Side-chain changes in a nanobody designed against a HigA family antidote protein

A glutamate on a target helix, ringed by hydrogen bonds from the nanobody's CDR2 loop, marks the site studied here. The target is a HigA family addiction module antidote protein from unclassified Candidatus Rokubacteria. All structures and binding changes come from computation, not from experiment.

Target sequence: MKPRHPIHPGEILLEEFLRPAGLHQRQLAAKLGWTAAKLNELVKGKRGVTADSALDLAKALGTSPELWMNLQMMWDLRRAEIRRKAS

Starting nanobody: QVQLVESGGGLVQAGDSLRLSCAASGRTTRTYAMGWFRQALGKEREFVAVISAGGYFTYYTDSVKGRFTISRDNAKNTVYLQMNSLKPEDTAVYYCARARRPFVENGPQEEQYDYWGQGTQVTVSS

This is the structural model for those sequences.
């Protein structure tokens, strides 16, 4: 069962790609050409996925770049909906 | 070197439920998406459901949506298909399959799967 709250692309990255493979963030950051900090911020939900990052993730992980952009779009939309309801 | 063994099939009546299991031996399947396919007598094998490695994504063929639920227990290296409200049209040999990747964006395509079980028969009488 998926959470009722929006799922950040970083959670998907961690739970679908890193954790099942036992892949450390540092190893993936090296493959992406990213700093460890950039990757950690994404995984922690503190950084979003840009188009450039989506292309990098797609190449490194064998996905489409649209996977990452759609996750980011759904996250942004759902957060805005929640924020508007809470005010 | 992965062997997939399905179990839980049998003969049931329309409206009944069954739970299929797919146990993997040899190497783990937890880093891969896992799917179920089925083949009725005289028909081509068709996609039923797929679950991603982490379990966050599931996808079902239209005819089983709302009735079937795919799940997995990575600690046990096992995938399940809960089949509720069974119909005679669900009669088939059900196959478990391991995808080549942890996430399969196009689950129905058989070429995305590299290991297959021998199947378990499900028969639903009216």
């Amino acid at each position: 069962m998926k959470p009722r709250h929006p799922i950040h692309p970083g959670e998907i990255l961690l739970e679908e790609f890193l954790r099942p493979a036992g892949l450390h963030q540092r190893q993936l950051a090296a493959k992406l050409g990213w700093t460890a900090a950039k990757l950690n911020e994404l995984v922690k939900g503190k950084r979003g996925v840009t188009a450039d990052s989506a292309l990098d993730l797609a190449k490194a992980l064998g996905t489409s770049p649209e996977l990452w952009m759609n996750l980011q779009m759904m996250w942004d939309l759902r957060r805005a909906e929640i924020r508007r309801k809470a005010s | 070197q992965v062997q997939l063994v399905e179990s839980g099939g049998g003969l049931v009546q329309a409206g009944d439920s069954l739970r299929l299991s797919c146990a993997a031996s040899g190497r783990t399947t937890r880093t891969y998406a896992m799917g179920w396919f089925r083949q009725a007598l005289g028909k081509e094998r068709e996609f039923v459901a797929v679950i991603s490695a982490g379990g966050y994504f599931t996808y079902y063929t239209d005819s089983v949506k709302g009735r079937f639920t795919i799940s997995r227990d990575n600690a046990k290296n096992t995938v399940y298909l809960q089949m509720n409200s069974l119909k005679p049209e669900d009669t088939a040999v059900y196959y478990c399959a391991r995808a080549r990747r942890p996430f399969v964006e196009n689950g129905p395509q058989e070429e995305q799967y590299d290991y297959w079980g021998q199947g378990t028969q499900v028969t639903v009488s009216s």

Numbering runs sequentially along each chain, without an antibody scheme. The glutamate is target E16, held by binder S52 and the backbone of residues 53 to 56. Every change is in the binder, and each mutant is compared with the baseline, the best design so far.

The first mutant combines A53L and F57M in CDR2. A53 touches target P20, and F57 lies against target I12, E16 and L71. Predicted binding is essentially unaltered, and the baseline stands. L53 keeps P20 but loses its backbone bond to E16, while M57 keeps I12 and L71 and reaches the target's N-terminus. New contacts there may offset the losses, which include Y56's hold on target E11.

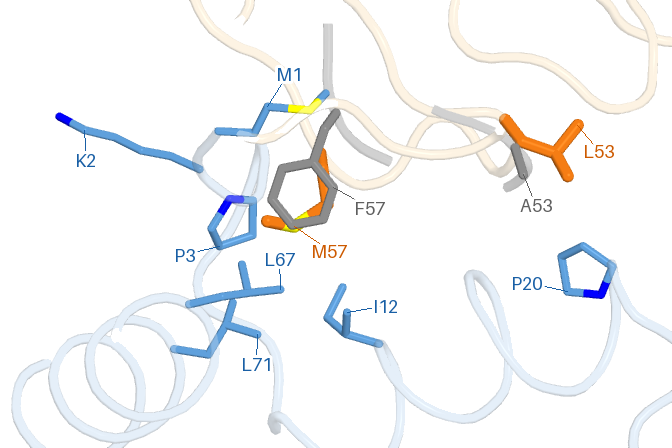
A53L and F57M near target I12, P20, L71 and the N-terminus, with old side chains gray, new ones orange and target residues blue. These views use one predicted model apiece and draw its polar contacts as dashes; the description keeps to bonds found in a majority of the models.

The next mutant pairs T31I in CDR1 with D114N in CDR3. T31 rests on target P20 and A21, whereas D114 has no stable partner on the target. Given these changes, the model expects similar binding, so neither is kept. I31 covers the same nonpolar residues, and N114 stays unengaged.

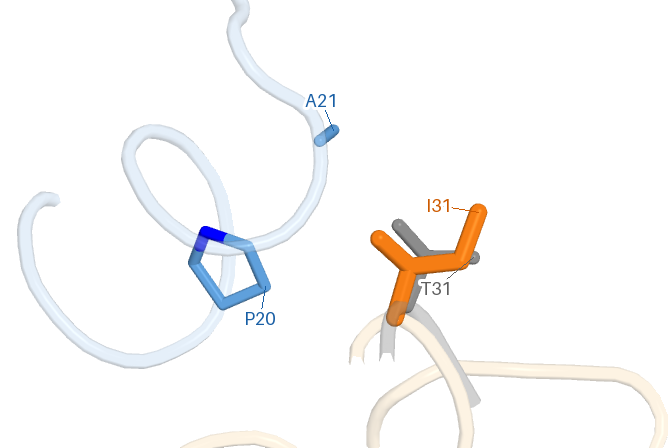
T31I beside target P20 and A21.

T31I is then made alone, again replacing the threonine against target P20 and A21. It is best regarded as neutral for predicted binding and is set aside. The contacts are the same, suggesting that either branched side chain serves here.

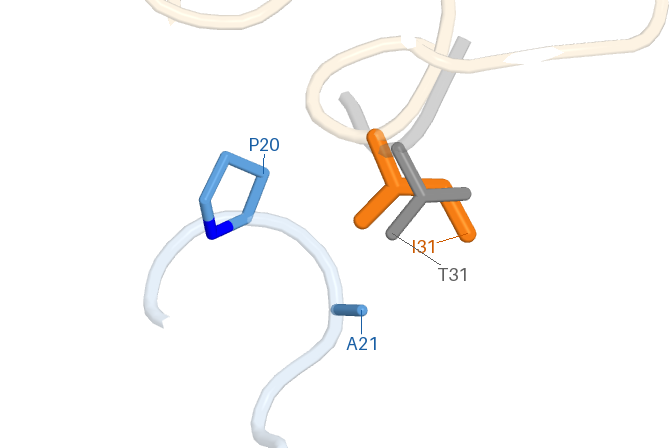
The single change T31I with target P20 and A21.

Another mutant combines R30G, G55R and Y56P. R30 grazes target P20, G55 bonds to E16 through its backbone, and Y56 spans target I7, E11, I12, E15 and E16. The model reports greatly impaired binding, and the mutant is dropped. No reliable placement emerges. Proline lacks both the aromatic ring and a backbone NH, and arginine may strain a glycine turn, but the three effects cannot be separated.

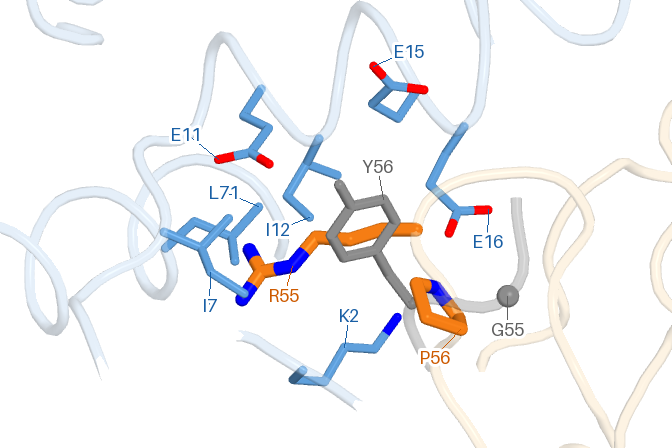
Y56P and G55R laid onto the baseline pose, near target I7, E11, I12, E15 and E16.

A53K replaces the small residue that touches target P20 and bonds to E16 through its backbone. Expected binding is sharply diminished, and A53 stays. The model cannot place this mutant with confidence. Since leucine is tolerated alongside F57M, lysine's charge or reach is a likelier cause than bulk alone.

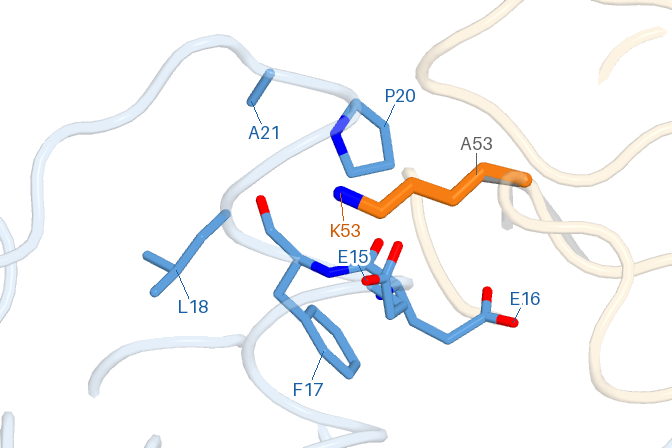
A53K laid onto the baseline pose, near target E16, F17, P20 and A21.

P102N changes a CDR3 proline that lies against target F17. This counts as a predicted upgrade and becomes the baseline. N102 retains F17 and hydrogen-bonds to the backbone of E16, while binder R101 gains a bond to the backbone of target L61. The amide probably helps by donating a hydrogen bond, which proline cannot do.

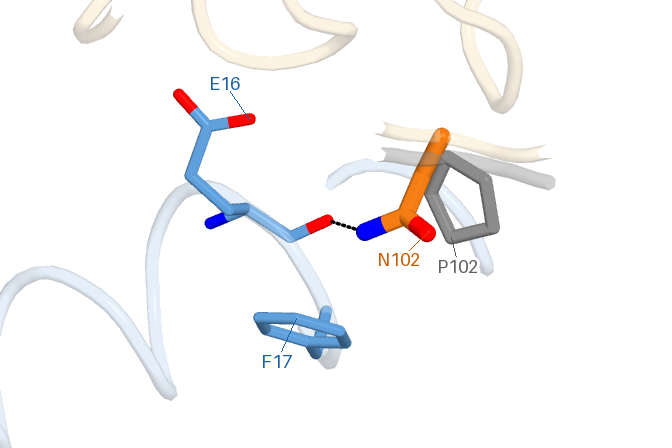
P102N with target E16 and F17.

F103Y adds a hydroxyl to the CDR3 ring that contacts target L67. Modelled binding is unaltered, and F103 is retained. Y103 also touches target F17 and T63, but its hydroxyl finds no bonding partner, which may explain the lack of gain.

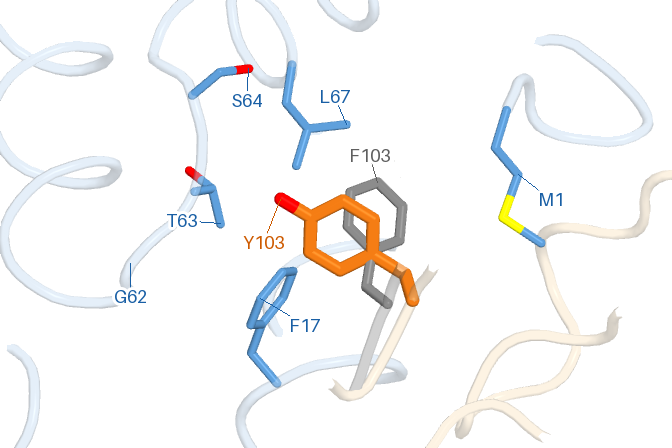
F103Y among target F17, T63 and L67.

R30I replaces the CDR1 arginine that skims target P20. The model expects much the same binding, so the baseline holds. I30 is equally peripheral, suggesting that neither side chain contributes much.

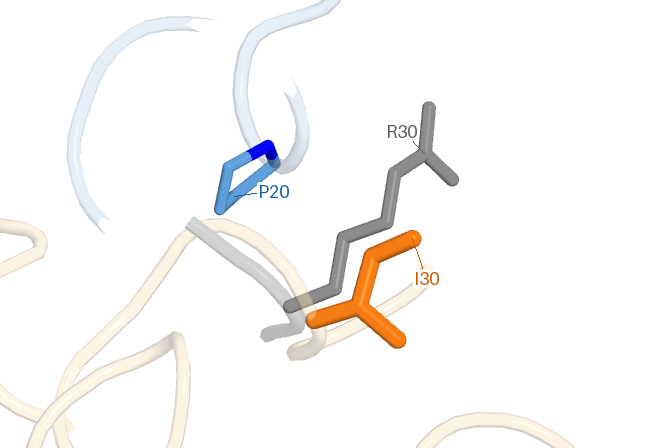
R30I near target P20.

Y56S and R101Y are made together. Y56 covers the target from I7 to E16 and hydrogen-bonds to E11, while R101 bonds to the backbone of target L61 and G62. The pair is a predicted downgrade and is discarded. S56 contacts only E16, Y101 has no lasting contact, and binder F57 and E105 also lose interactions. The missing ring at 56 is a plausible cause, though neither change is isolated.

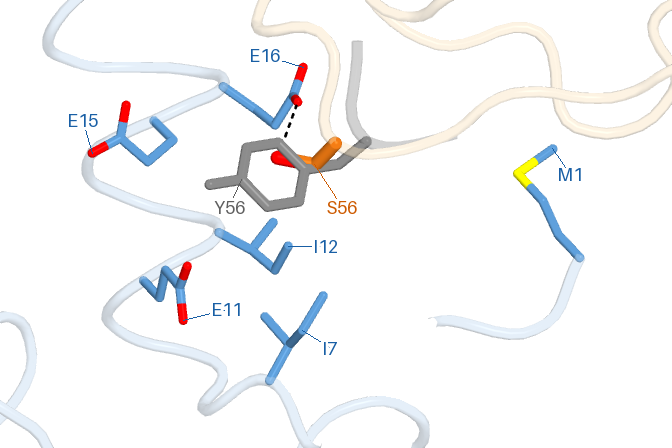
Y56S with target I7, E11, I12, E15 and E16.

R30G, now alone, removes the side chain at the edge of target P20. The model reports improved binding, and the change joins the baseline. G30 itself hardly engages, but neighbouring T31 gains a backbone-to-backbone hydrogen bond with P20, and F103 meets target F17. Because isoleucine gives no such benefit, glycine's flexibility probably lets CDR1 settle closer.

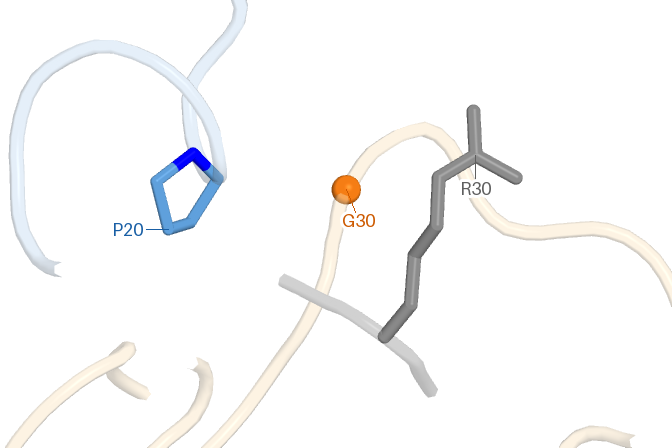
R30G near target P20, with the old binder laid onto the new pose.

T31I returns on this baseline, where T31 both touches target P20 and bonds to its backbone. Expected binding is diminished, and the change is not kept. I31 still touches P20, but the hydrogen bond disappears. That bond is absent from the starting design, which may be why the change costs nothing there.

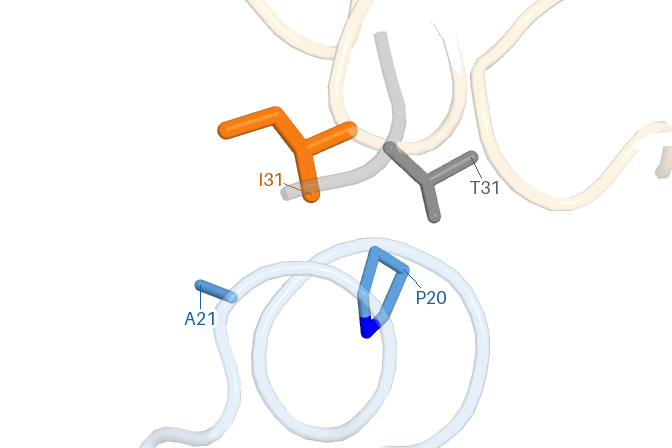
T31I next to target P20 and A21.

Y56G removes the ring that spans target I7, E11, I12, E15 and E16. It amounts to a large predicted downgrade, so tyrosine stays. G56 keeps only the backbone bond to E16, and T31 loses its bond to P20. The backbone bond apparently cannot substitute for the ring's broad contact and its hydroxyl's bond to E11.

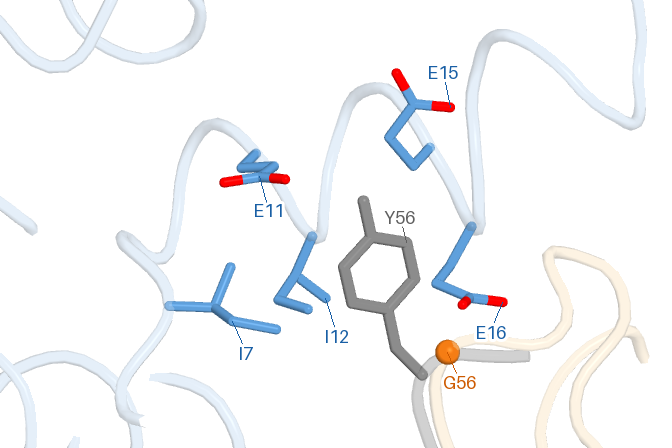
Y56G with target I7, E11, I12, E15 and E16.

Q112E alters a CDR3 residue with no persistent target contact. The model reports unaltered binding, and the baseline is unchanged. E112 also stays clear of the target, so its charge presumably has little to act on.

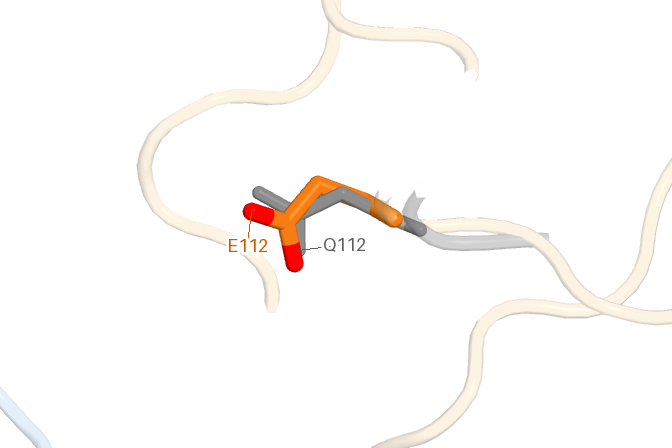
Q112E, with no target residue close enough to draw.

A further mutant combines T31I, P108R and Q112E. T31 holds target P20, while P108 and Q112 lie away from the interface. The model expects improved binding, and all three are carried forward. I31 now preserves the backbone bond to P20, R108 and E112 remain unengaged, and N102 leaves target F17. These contacts do not explain the gain. Replacing P108 might reshape CDR3, but that change is never tested alone.

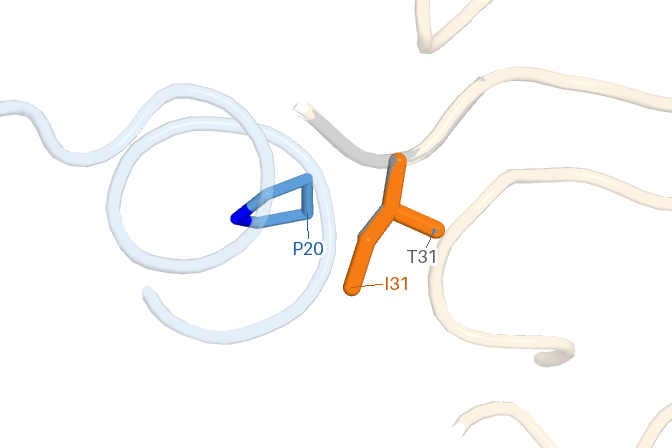
T31I against target P20.

T58I in CDR2 accompanies R101N in CDR3. T58 brushes target M1, and R101 bonds to the backbone of target L61 and G62. The pair rates as a predicted upgrade and enters the baseline. Neither new residue holds the target, but N102 gains contact with A21 and F103 with E16. CDR3 may sit better as a result, although neither change can be credited individually.

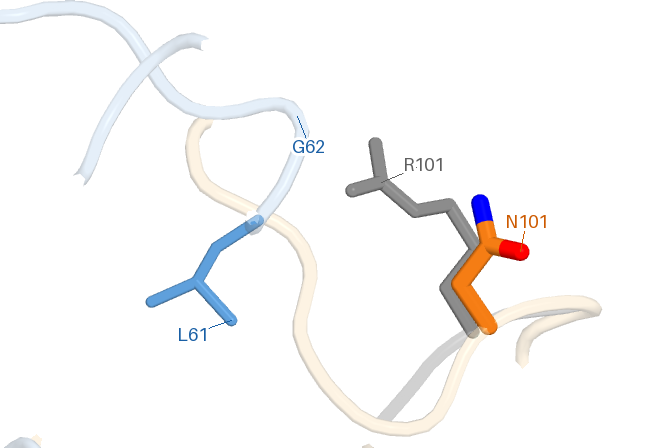
R101N with target L61 and G62.

F57Y adds a hydroxyl to the ring lying against target I12, E16 and L67. Modelled binding is severely impaired, and F57 is kept. Y57 retains only I12, I31 loses its bond to P20, and N102 shifts from P20 and A21 to the backbone of E16. With methionine tolerated earlier, the likely problem is a polar group forced against a largely nonpolar patch.

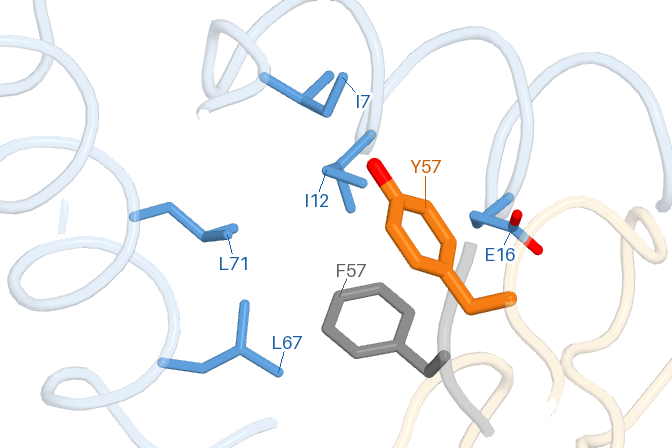
F57Y among target I7, I12, E16, L67 and L71.

The best design carries R30G, T31I, T58I, R101N, P102N, P108R and Q112E. Its interface is modelled with confidence, and its predicted binding far exceeds that of the start.

Final nanobody: QVQLVESGGGLVQAGDSLRLSCAASGRTTGIYAMGWFRQALGKEREFVAVISAGGYFIYYTDSVKGRFTISRDNAKNTVYLQMNSLKPEDTAVYYCARARNNFVENGRQEEEYDYWGQGTQVTVSS

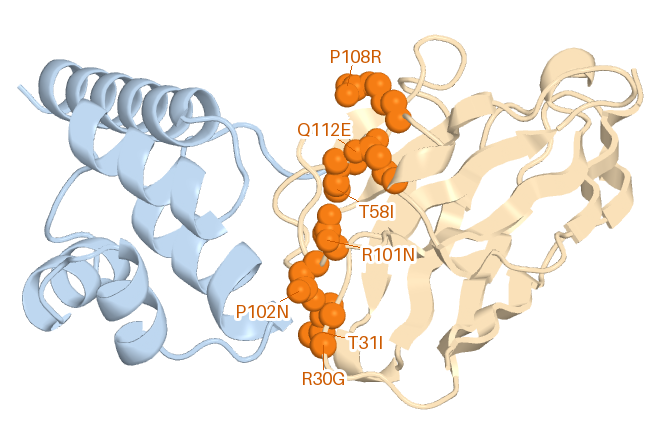
The final complex, with the target pale blue, the binder pale orange and side chains that differ from the start as orange spheres.

For this target, the predictions favor a compact CDR2 turn that surrounds E16 with hydrogen bonds from S52 and the backbone of residues 53 to 56. They favor tyrosine at binder position 56, covering target I7, I12 and E15 and bonding to E11, and a nonpolar side chain at 57 against target I12 and the nearby leucines. In CDR1, glycine at 30 appears to help residue 31 bond to the backbone of target P20, and that bond seems to matter more than the choice of threonine or isoleucine. CDR3 is best served by asparagine at 102 bonding to the target backbone and an aromatic ring at 103 against target F17 and L67. Binder E105 bonds to target S64 but is never varied, and the contacts of R101 appear dispensable. The predictions argue against lysine at 53, loss of the ring at 56, tyrosine at 57 and, less certainly, arginine at 55 combined with proline at 56.